Mutating a minibinder against a Bacteroidales Crp/Fnr family transcriptional regulator

The starting design, an 80-residue helical minibinder, lay with its first helix against strands and loops of the target, a Crp/Fnr family transcriptional regulator from Bacteroidales.

Target sequence: MSIQFDIAKQIIAETCPNRKLKLENICLFADIIQPKKYQKGDIILNEGDICNCLFYIEKGFIRQHYLKHDKDVIEHLACEKDVVWCIDSYFNREPTHLMMDAVENSVLWEISRDIMEELSDANGDIVLCGLACSHLFVQ

Starting binder: MSEKSKESLQRKLKKLGEYIKEDGIDDSSENLKEIILAIGAKYYPPGSSKFKPFQQAVDKIYEEDISPEKVIELLEKLIQ

Co-folded model of the target and the binder:
Amino acid sequence: MSIQFDIAKQIIAETCPNRKLKLENICLFADIIQPKKYQKGDIILNEGDICNCLFYIEKGFIRQHYLKHDKDVIEHLACEKDVVWCIDSYFNREPTHLMMDAVENSVLWEISRDIMEELSDANGDIVLCGLACSHLFVQ
Amino acid sequence: MSEKSKESLQRKLKKLGEYIKEDGIDDSSENLKEIILAIGAKYYPPGSSKFKPFQQAVDKIYEEDISPEKVIELLEKLIQ
């Protein structure tokens, strides 16, 4: 089995632990996730960017932070098995006030919002299994 | 708290401890306490019976002038 498939299974297990998943759905999800490596200190998403994807952390440590009165304020920290995103920017398609960067060398898997929406429209039940139970992500 | 949620919290605290050791948090001790409470709130949601004891334990740790590394150590023992 491919690494894409193994990672897709991990994401689904972390986001939808009580759902039996069809092999077809896992394969479709595996086809859309994209790996990306970051070195310590790399910026993943800058303030003012639009967040167009979700990020699953295979390995590493990620922070989300912003400046308030010249102070650096950490809003969220994420590590292996977490999914992170700039939720307001993601849903509203607006510039984020948050910066995301890698605290250590990291391997993330990007899940495109637009590709997920396209696949959901075409295959309502199948592609959303890992993310349809994503009350942990949205709500 | 489920065993999976406990493992996730422990993993995050270990990473935070490593970050502090490598000079990752600047001189704002207030920011560290806020970060710890935010991490804990994911696993002990406000309104649950477990959040207040967690918050009280964090407040008690911060009553003394102790190092950030010691704070993480005490928190790891707390979630045992």
């Amino acid at each position: 089995m491919s690494i894409q498939f193994d990672i897709a299974k991990q994401i689904i297990a972390e986001t939808c632990p009580n759902r039996k998943l069809k092999l077809e759905n896992i394969c479709l999800f595996a086809d859309i996730i994209q790996p990306k490596k970051y070195q310590k200190g790399d910026i993943i998403l800058n303030e003012g960017d639009i967040c167009n994807c979700l990020f699953y952390i295979e390995k590493g440590f990620i922070r989300q932070h912003y400046l308030k009165h010249d102070k650096d304020v950490i809003e969220h920290l994420a590590c292996e098995k977490d999914v992170v995103w700039c939720i307001d920017s993601y849903f509203n398609r607006e510039p984020t006030h948050l910066m995301m960067d890698a605290v250590e060398n990291s391997v993330l898997w990007e899940i495109s919002r637009d590709i997920m929406e396209e696949l959901s429209d075409a295959n309502g039940d199948i592609v959303l299994c890992g993310l349809a139970c994503s009350h942990l992500f949205v709500q | 708290m489920s065993e999976k949620s406990k493992e996730s919290l422990q993993r995050k605290l270990k990473k935070l401890g490593e970050y502090i050791k490598e000079d990752g948090i600047d001189d704002s001790s207030e920011n560290l306490k806020e970060i710890i409470l935010a991490i804990g709130a994911k696993y002990y949601p406000p309104g649950s019976s477990k959040f207040k004891p967690f918050q009280q334990a964090v407040d008690k740790i911060y009553e003394e002038d102790i190092s950030p590394e010691k704070v993480i150590e005490l928190l790891e023992k707390l979630i045992q």

Binder Lys12 and Lys15 packed on target Cys79 and formed salt bridges, the former with Asp82, the latter with Glu80 and Glu104. Binder Tyr19 covered target Phe61, Ile74 and Val103 and hydrogen-bonded to Arg63. From helix 2, Ile35 rested on target Ile74 and Leu77.

All structures and outcomes were computed, not measured, with changes in binding reflecting a prediction model's assessment of each interface. Each mutant was made from, and compared with, the best design so far, the incumbent.

1. Glu18→Asn with Tyr19→Pro was computed to be strongly unfavorable, and the binder could not be placed reliably. Removing Glu18 might have eased repulsion from target Glu104, but proline lacks tyrosine's ring and hydroxyl and probably disrupted helix 1.

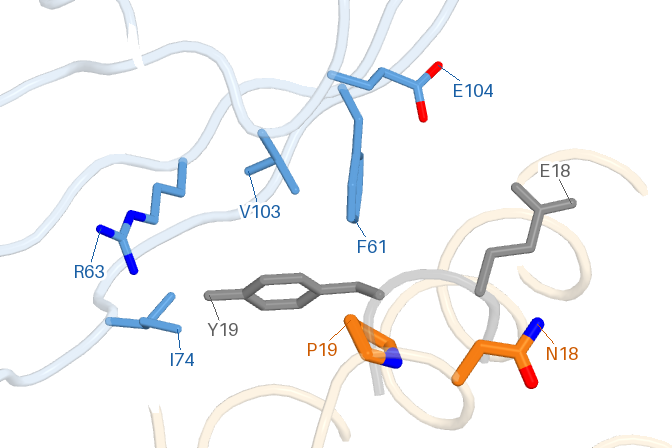
Tyr19→Pro and Glu18→Asn laid onto the earlier pose by target Phe61, Arg63 and Glu104, with old side chains gray, new ones orange and target residues blue. Throughout, dashed lines are the polar contacts of just the one model drawn; a bond that most other predictions lack is treated as absent in the text.

2. With Asn31→Gln and Tyr62→Leu, the modelled interface improved, giving a new incumbent. Position 31, in helix 2, still only grazed target Val73 and Ile74, now also Asp72, and position 62, in helix 3, made no lasting contact. The binder shifted, and its Arg11 gained salt bridges to target Glu80 and Glu104, so the benefit may have been indirect.

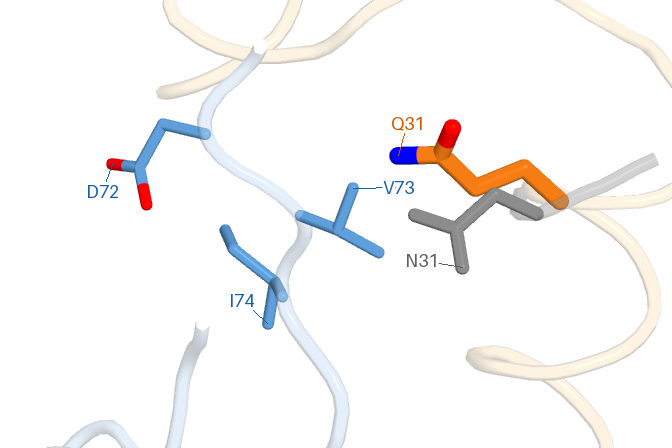
Asn31→Gln near target Asp72, Val73 and Ile74, with the old binder laid onto the new pose.

3. Arg11→His with Ile25→Val was computed to be unfavorable. His11 hydrogen-bonded to target Glu80 but gave up arginine's salt bridges and packing on Phe61, while the shorter loop residue Val25 lost target Ile74. Binder Lys15 took over the salt bridges in a shifted pose, apparently without making up the loss.

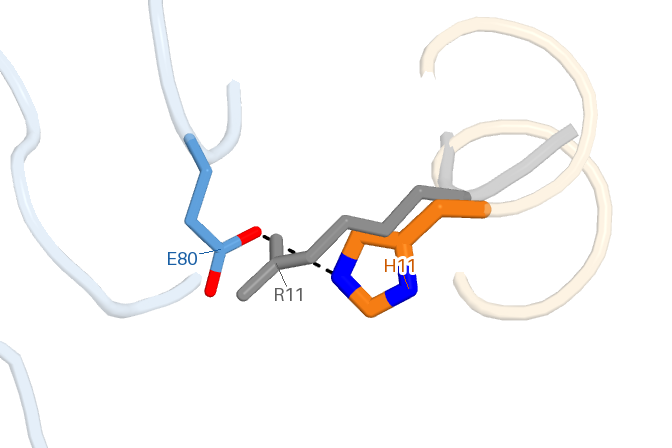
Arg11→His beside target Glu80, with the old binder laid onto the new pose.

4. Ser8→Glu and Lys12→Arg improved the modelled interface, and both were kept. Ser8 had only brushed target Cys79, whereas Glu8 paired with Lys81. Arg12 shed lysine's packing on target Phe61 and Ala78, retained Cys79 and the Asp82 salt bridge, and added a hydrogen bond to the Glu80 backbone. Either polar gain could have helped, although the pose also moved and binder Arg11 lost its hold.

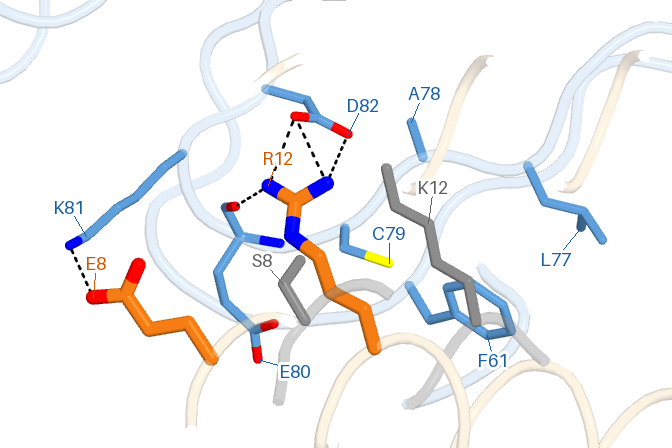
Lys12→Arg and Ser8→Glu by target Cys79, Glu80, Lys81 and Asp82.

5. The modelled interface deteriorated with Arg12→Thr and Gln31→Asn. Short, neutral Thr12 packed on target Leu77 in place of arginine's contacts with Cys79, Glu80 and Asp82. Asn31 lost a hydrogen bond that Gln31 had by now made to the target Ile74 backbone, and the repositioned binder also lost Glu8's salt bridge.

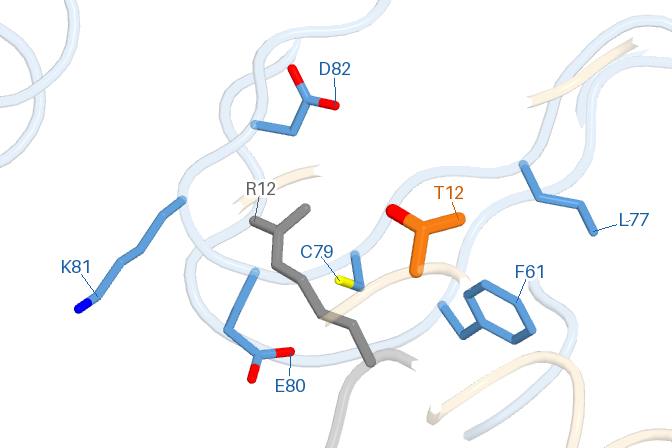
Arg12→Thr near target Leu77, Cys79, Glu80 and Asp82.

6. Leu16→Ile with Ile35→Pro was computed to be highly unfavorable. Both new side chains packed on target Leu77 in an altered pose, with position 35 leaving Ile74. Proline cannot donate a backbone hydrogen bond, so distortion of helix 2 was a plausible cause.

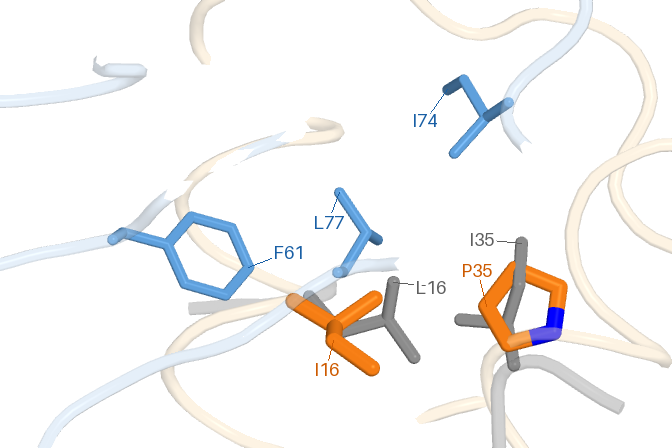
Ile35→Pro and Leu16→Ile near target Phe61, Ile74 and Leu77.

7. On introducing Arg12→Gly and Tyr19→Phe, the modelled interface deteriorated sharply. Gly12 scarcely reached target Cys79 and lost arginine's polar bonds. Phe19 still packed on target Ile74, Leu77 and Val103, but lost Phe61 and, lacking the hydroxyl, its hydrogen bond to Arg63. The two losses could not be separated.

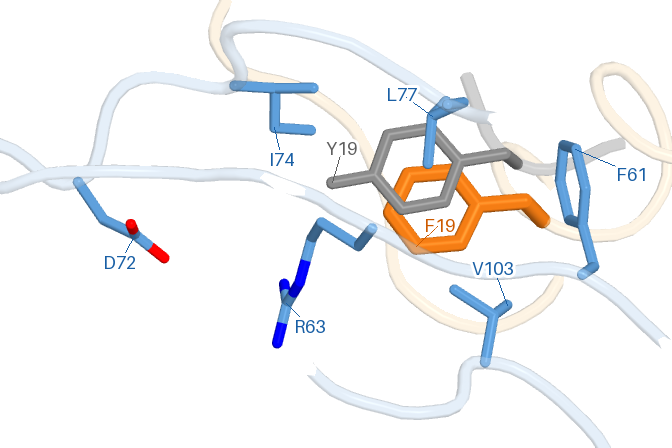
Tyr19→Phe among target Phe61, Arg63, Ile74, Leu77 and Val103.

8. Arg12→Met with Ile39→Leu was computed to be unfavorable. Met12 packed on target Phe61, Ala78 and Cys79, but could not replace the bonds to Glu80 and Asp82. Leu39, in helix 2, lost isoleucine's faint contact with target Leu77, and the pose drifted. Hydrophobic packing seemed a poor substitute for arginine's polar interactions.

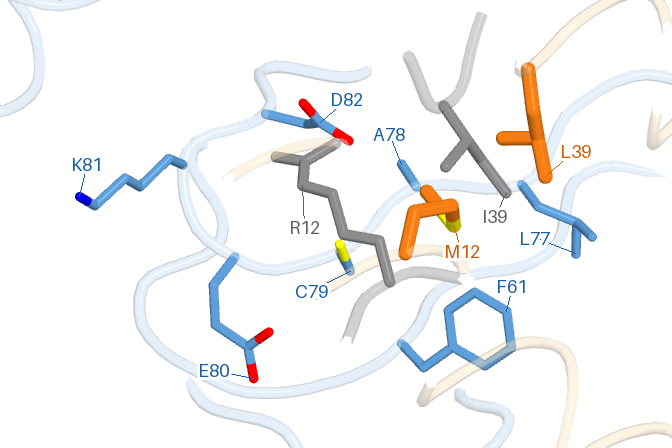
Arg12→Met and Ile39→Leu near target Phe61, Leu77, Cys79 and Asp82.

9. Asp26→Asn and Ile39→Asp made the modelled interface deteriorate markedly. The binder moved, and only marginal contacts vanished, from loop position 26 to target Lys71 and from position 39 to target Leu77. These hardly explained so large an effect, though a carboxylate may have been costly beside that leucine.

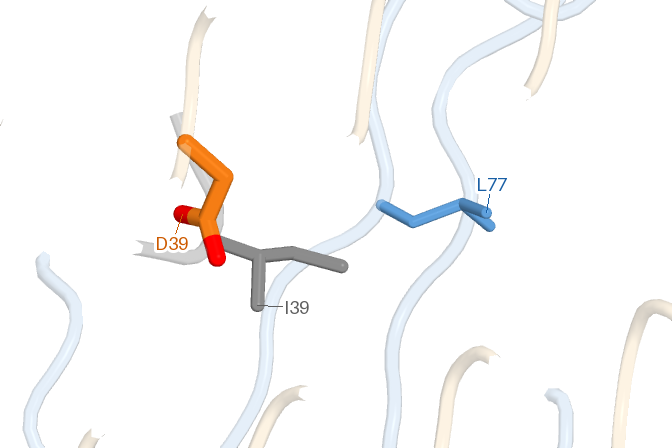
Ile39→Asp near target Leu77.

10. Glu8→Trp with Tyr19→Glu was computed to be very unfavorable, leaving no trustworthy pose. Tryptophan could not form a salt bridge with target Lys81, and glutamate presumably suited the hydrophobic patch under Tyr19 poorly, even with target Arg63 nearby.

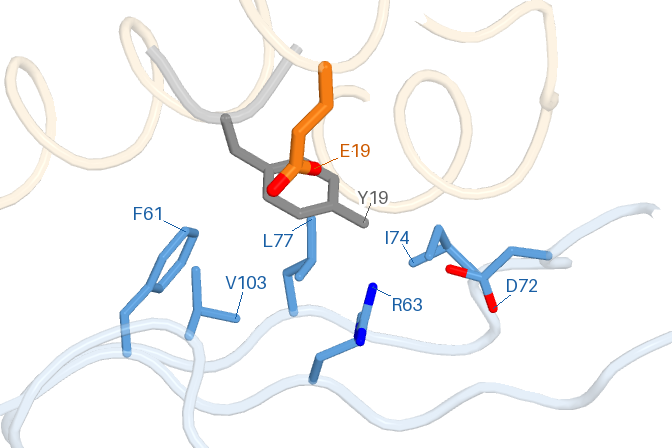
Tyr19→Glu laid onto the earlier pose by target Phe61, Arg63, Ile74 and Val103.

11. With Arg12→Lys and Gln31→Asn, the modelled interface deteriorated. Lys12 preserved the packing on target Cys79 and the salt bridge to Asp82, but both positions lost hydrogen bonds to the target backbone, at Glu80 and Ile74 respectively. Conservative as these mutations were, each shortened a side chain.

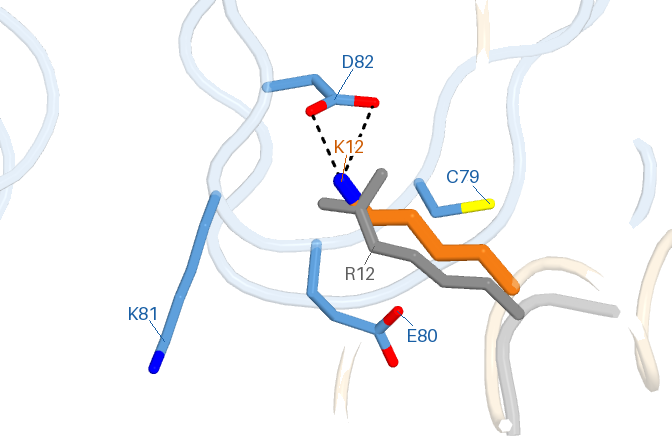
Arg12→Lys beside target Cys79, Glu80 and Asp82.

12. Pairing Arg12→Lys with Gln31→Arg was computed to be unfavorable. This time Lys12 reproduced arginine's contacts, while Arg31 kept the hydrogen bond to the target Ile74 backbone and added a salt bridge to Glu75. The contacts did not explain this outcome.

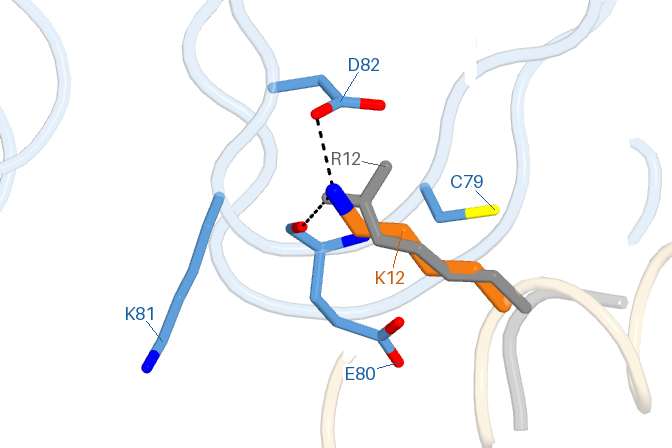
Arg12→Lys by target Cys79, Glu80, Lys81 and Asp82.

13. Under Arg12→Phe and Lys42→Phe, the modelled interface deteriorated. Phe12 packed on target Phe61, Leu77 and Cys79, and Phe42, in helix 2, found target Leu136 as the binder shifted. The salt bridges to target Asp82 and Glu14 were gone, and binder Glu8 now lay near Glu14, so the rings probably came at an electrostatic cost.

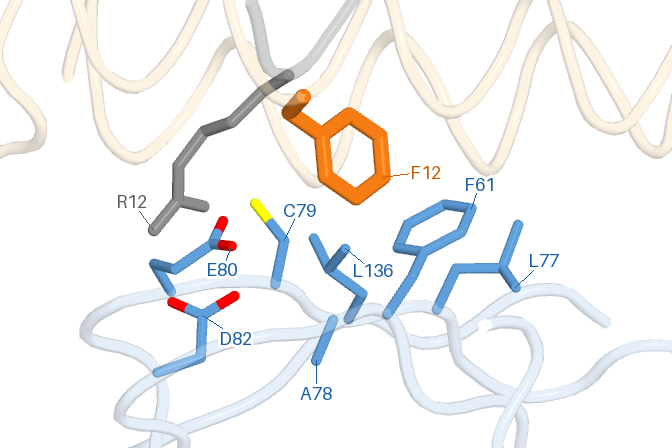
Arg12→Phe near target Phe61, Leu77, Cys79 and Asp82.

14. Ile35→Lys with Lys42→Ala was computed to be severely unfavorable, and no dependable placement emerged. Lysine brought charge to a position that had packed on target Ile74, while alanine removed the side chain that had paired with target Glu14 and lain against Lys81. Either could have unseated helix 2.

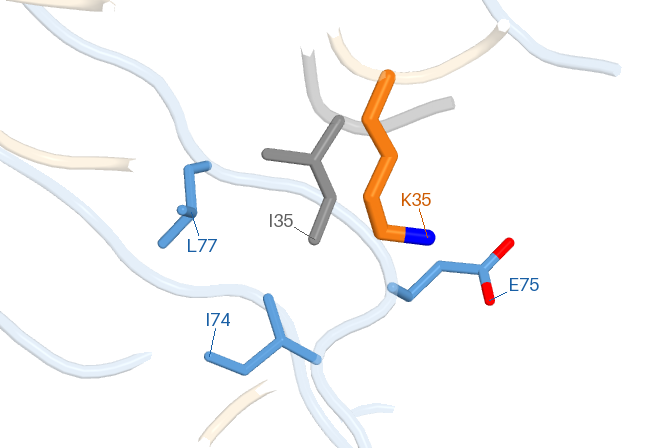
Ile35→Lys near target Ile74, Glu75 and Leu77.

15. Arg11→His with Ile39→His improved the modelled interface and became the incumbent. His11 hydrogen-bonded to target Glu80, and unlike in mutant 3, the arginine it replaced had no stable contact to lose. Where Ile39 had only skimmed target Leu77, His39 hydrogen-bonded to that residue's backbone and packed on Cys79, a plausible fit for a polar ring. Binder Leu16 also settled on target Leu77, while binder Gln31 and Ile35 moved to the target Glu75 backbone and His76, respectively.

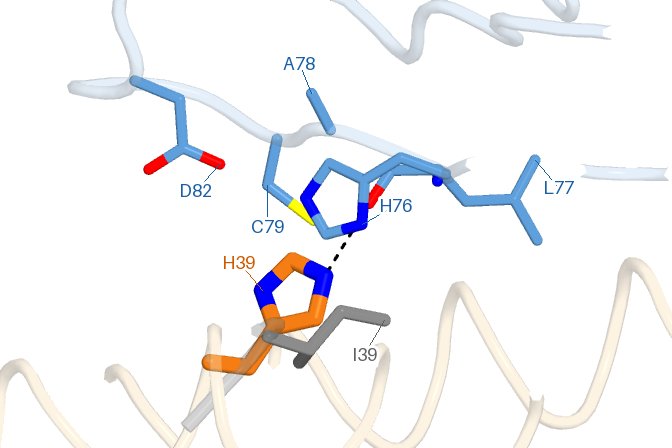
Ile39→His beside target His76, Leu77, Ala78 and Cys79.

16. The modelled interface deteriorated greatly with Tyr19→Ile and Gln31→Thr, and the binder's position became uncertain. Isoleucine, though hydrophobic, offered neither tyrosine's broad ring nor its hydroxyl for target Arg63. Threonine was probably too short to reach the target Glu75 backbone.

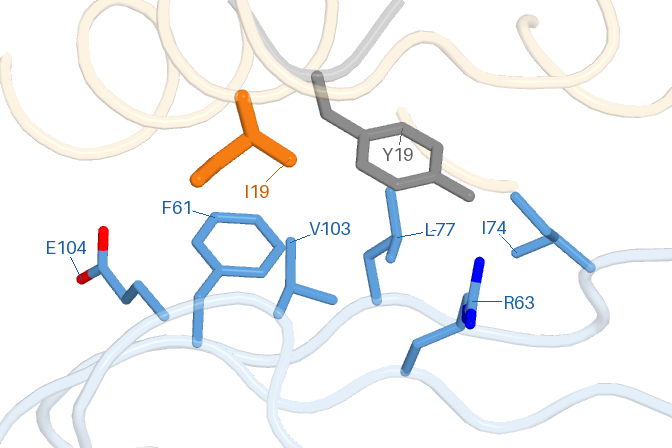
Tyr19→Ile laid onto the earlier pose by target Phe61, Arg63, Ile74 and Val103.

17. Leu16→Ala with Ile35→Leu was computed to be strongly unfavorable. Ala16 lost target Leu77 and only grazed Phe61, while position 35 moved from target His76 onto Leu77 and Ala78. The binder shifted, and its Lys15 and Tyr19 lost some packing, suggesting that side-chain size and shape here helped seat the helices.

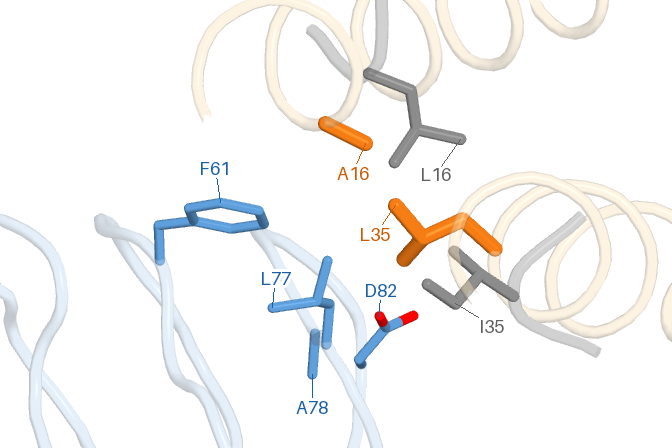
Ile35→Leu and Leu16→Ala near target Phe61, Leu77 and Ala78, with the old binder laid onto the new pose.

Mutant 15 was the best overall, with a confidently predicted interface far better than the starting one. It carried Ser8→Glu, Arg11→His, Lys12→Arg, Asn31→Gln, Ile39→His and Tyr62→Leu.

Final binder: MSEKSKEELQHRLKKLGEYIKEDGIDDSSEQLKEIILAHGAKYYPPGSSKFKPFQQAVDKILEEDISPEKVIELLEKLIQ

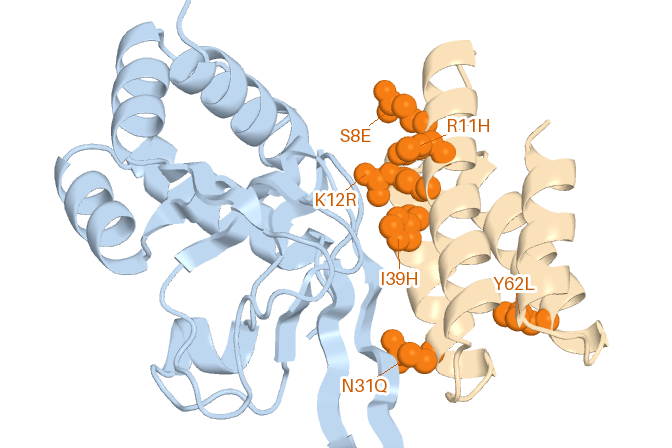
The final complex, with the target pale blue, the binder pale orange and side chains that differ from the start as orange spheres.

Because mutations came in pairs, individual preferences remained inferences. The predictions favored a hydrophobic center, with binder Tyr19 over target Phe61, Ile74, Leu77 and Val103 and bonded to Arg63, supported by binder Leu16 and Ile35. Around it they favored complementary charges: binder Arg12 for target Asp82, Lys15 for Glu80 and Glu104, Glu8 for Lys81, and Lys42 for Glu14. They also favored hydrogen bonds from binder Arg12, Gln31 and His39 to the target backbone, and from His11 to target Glu80. They disfavored mutants that replaced Tyr19 or Arg12, put proline in the contacting helices, shrank Leu16 or Gln31, or placed lysine at binder position 35 or aspartate at 39.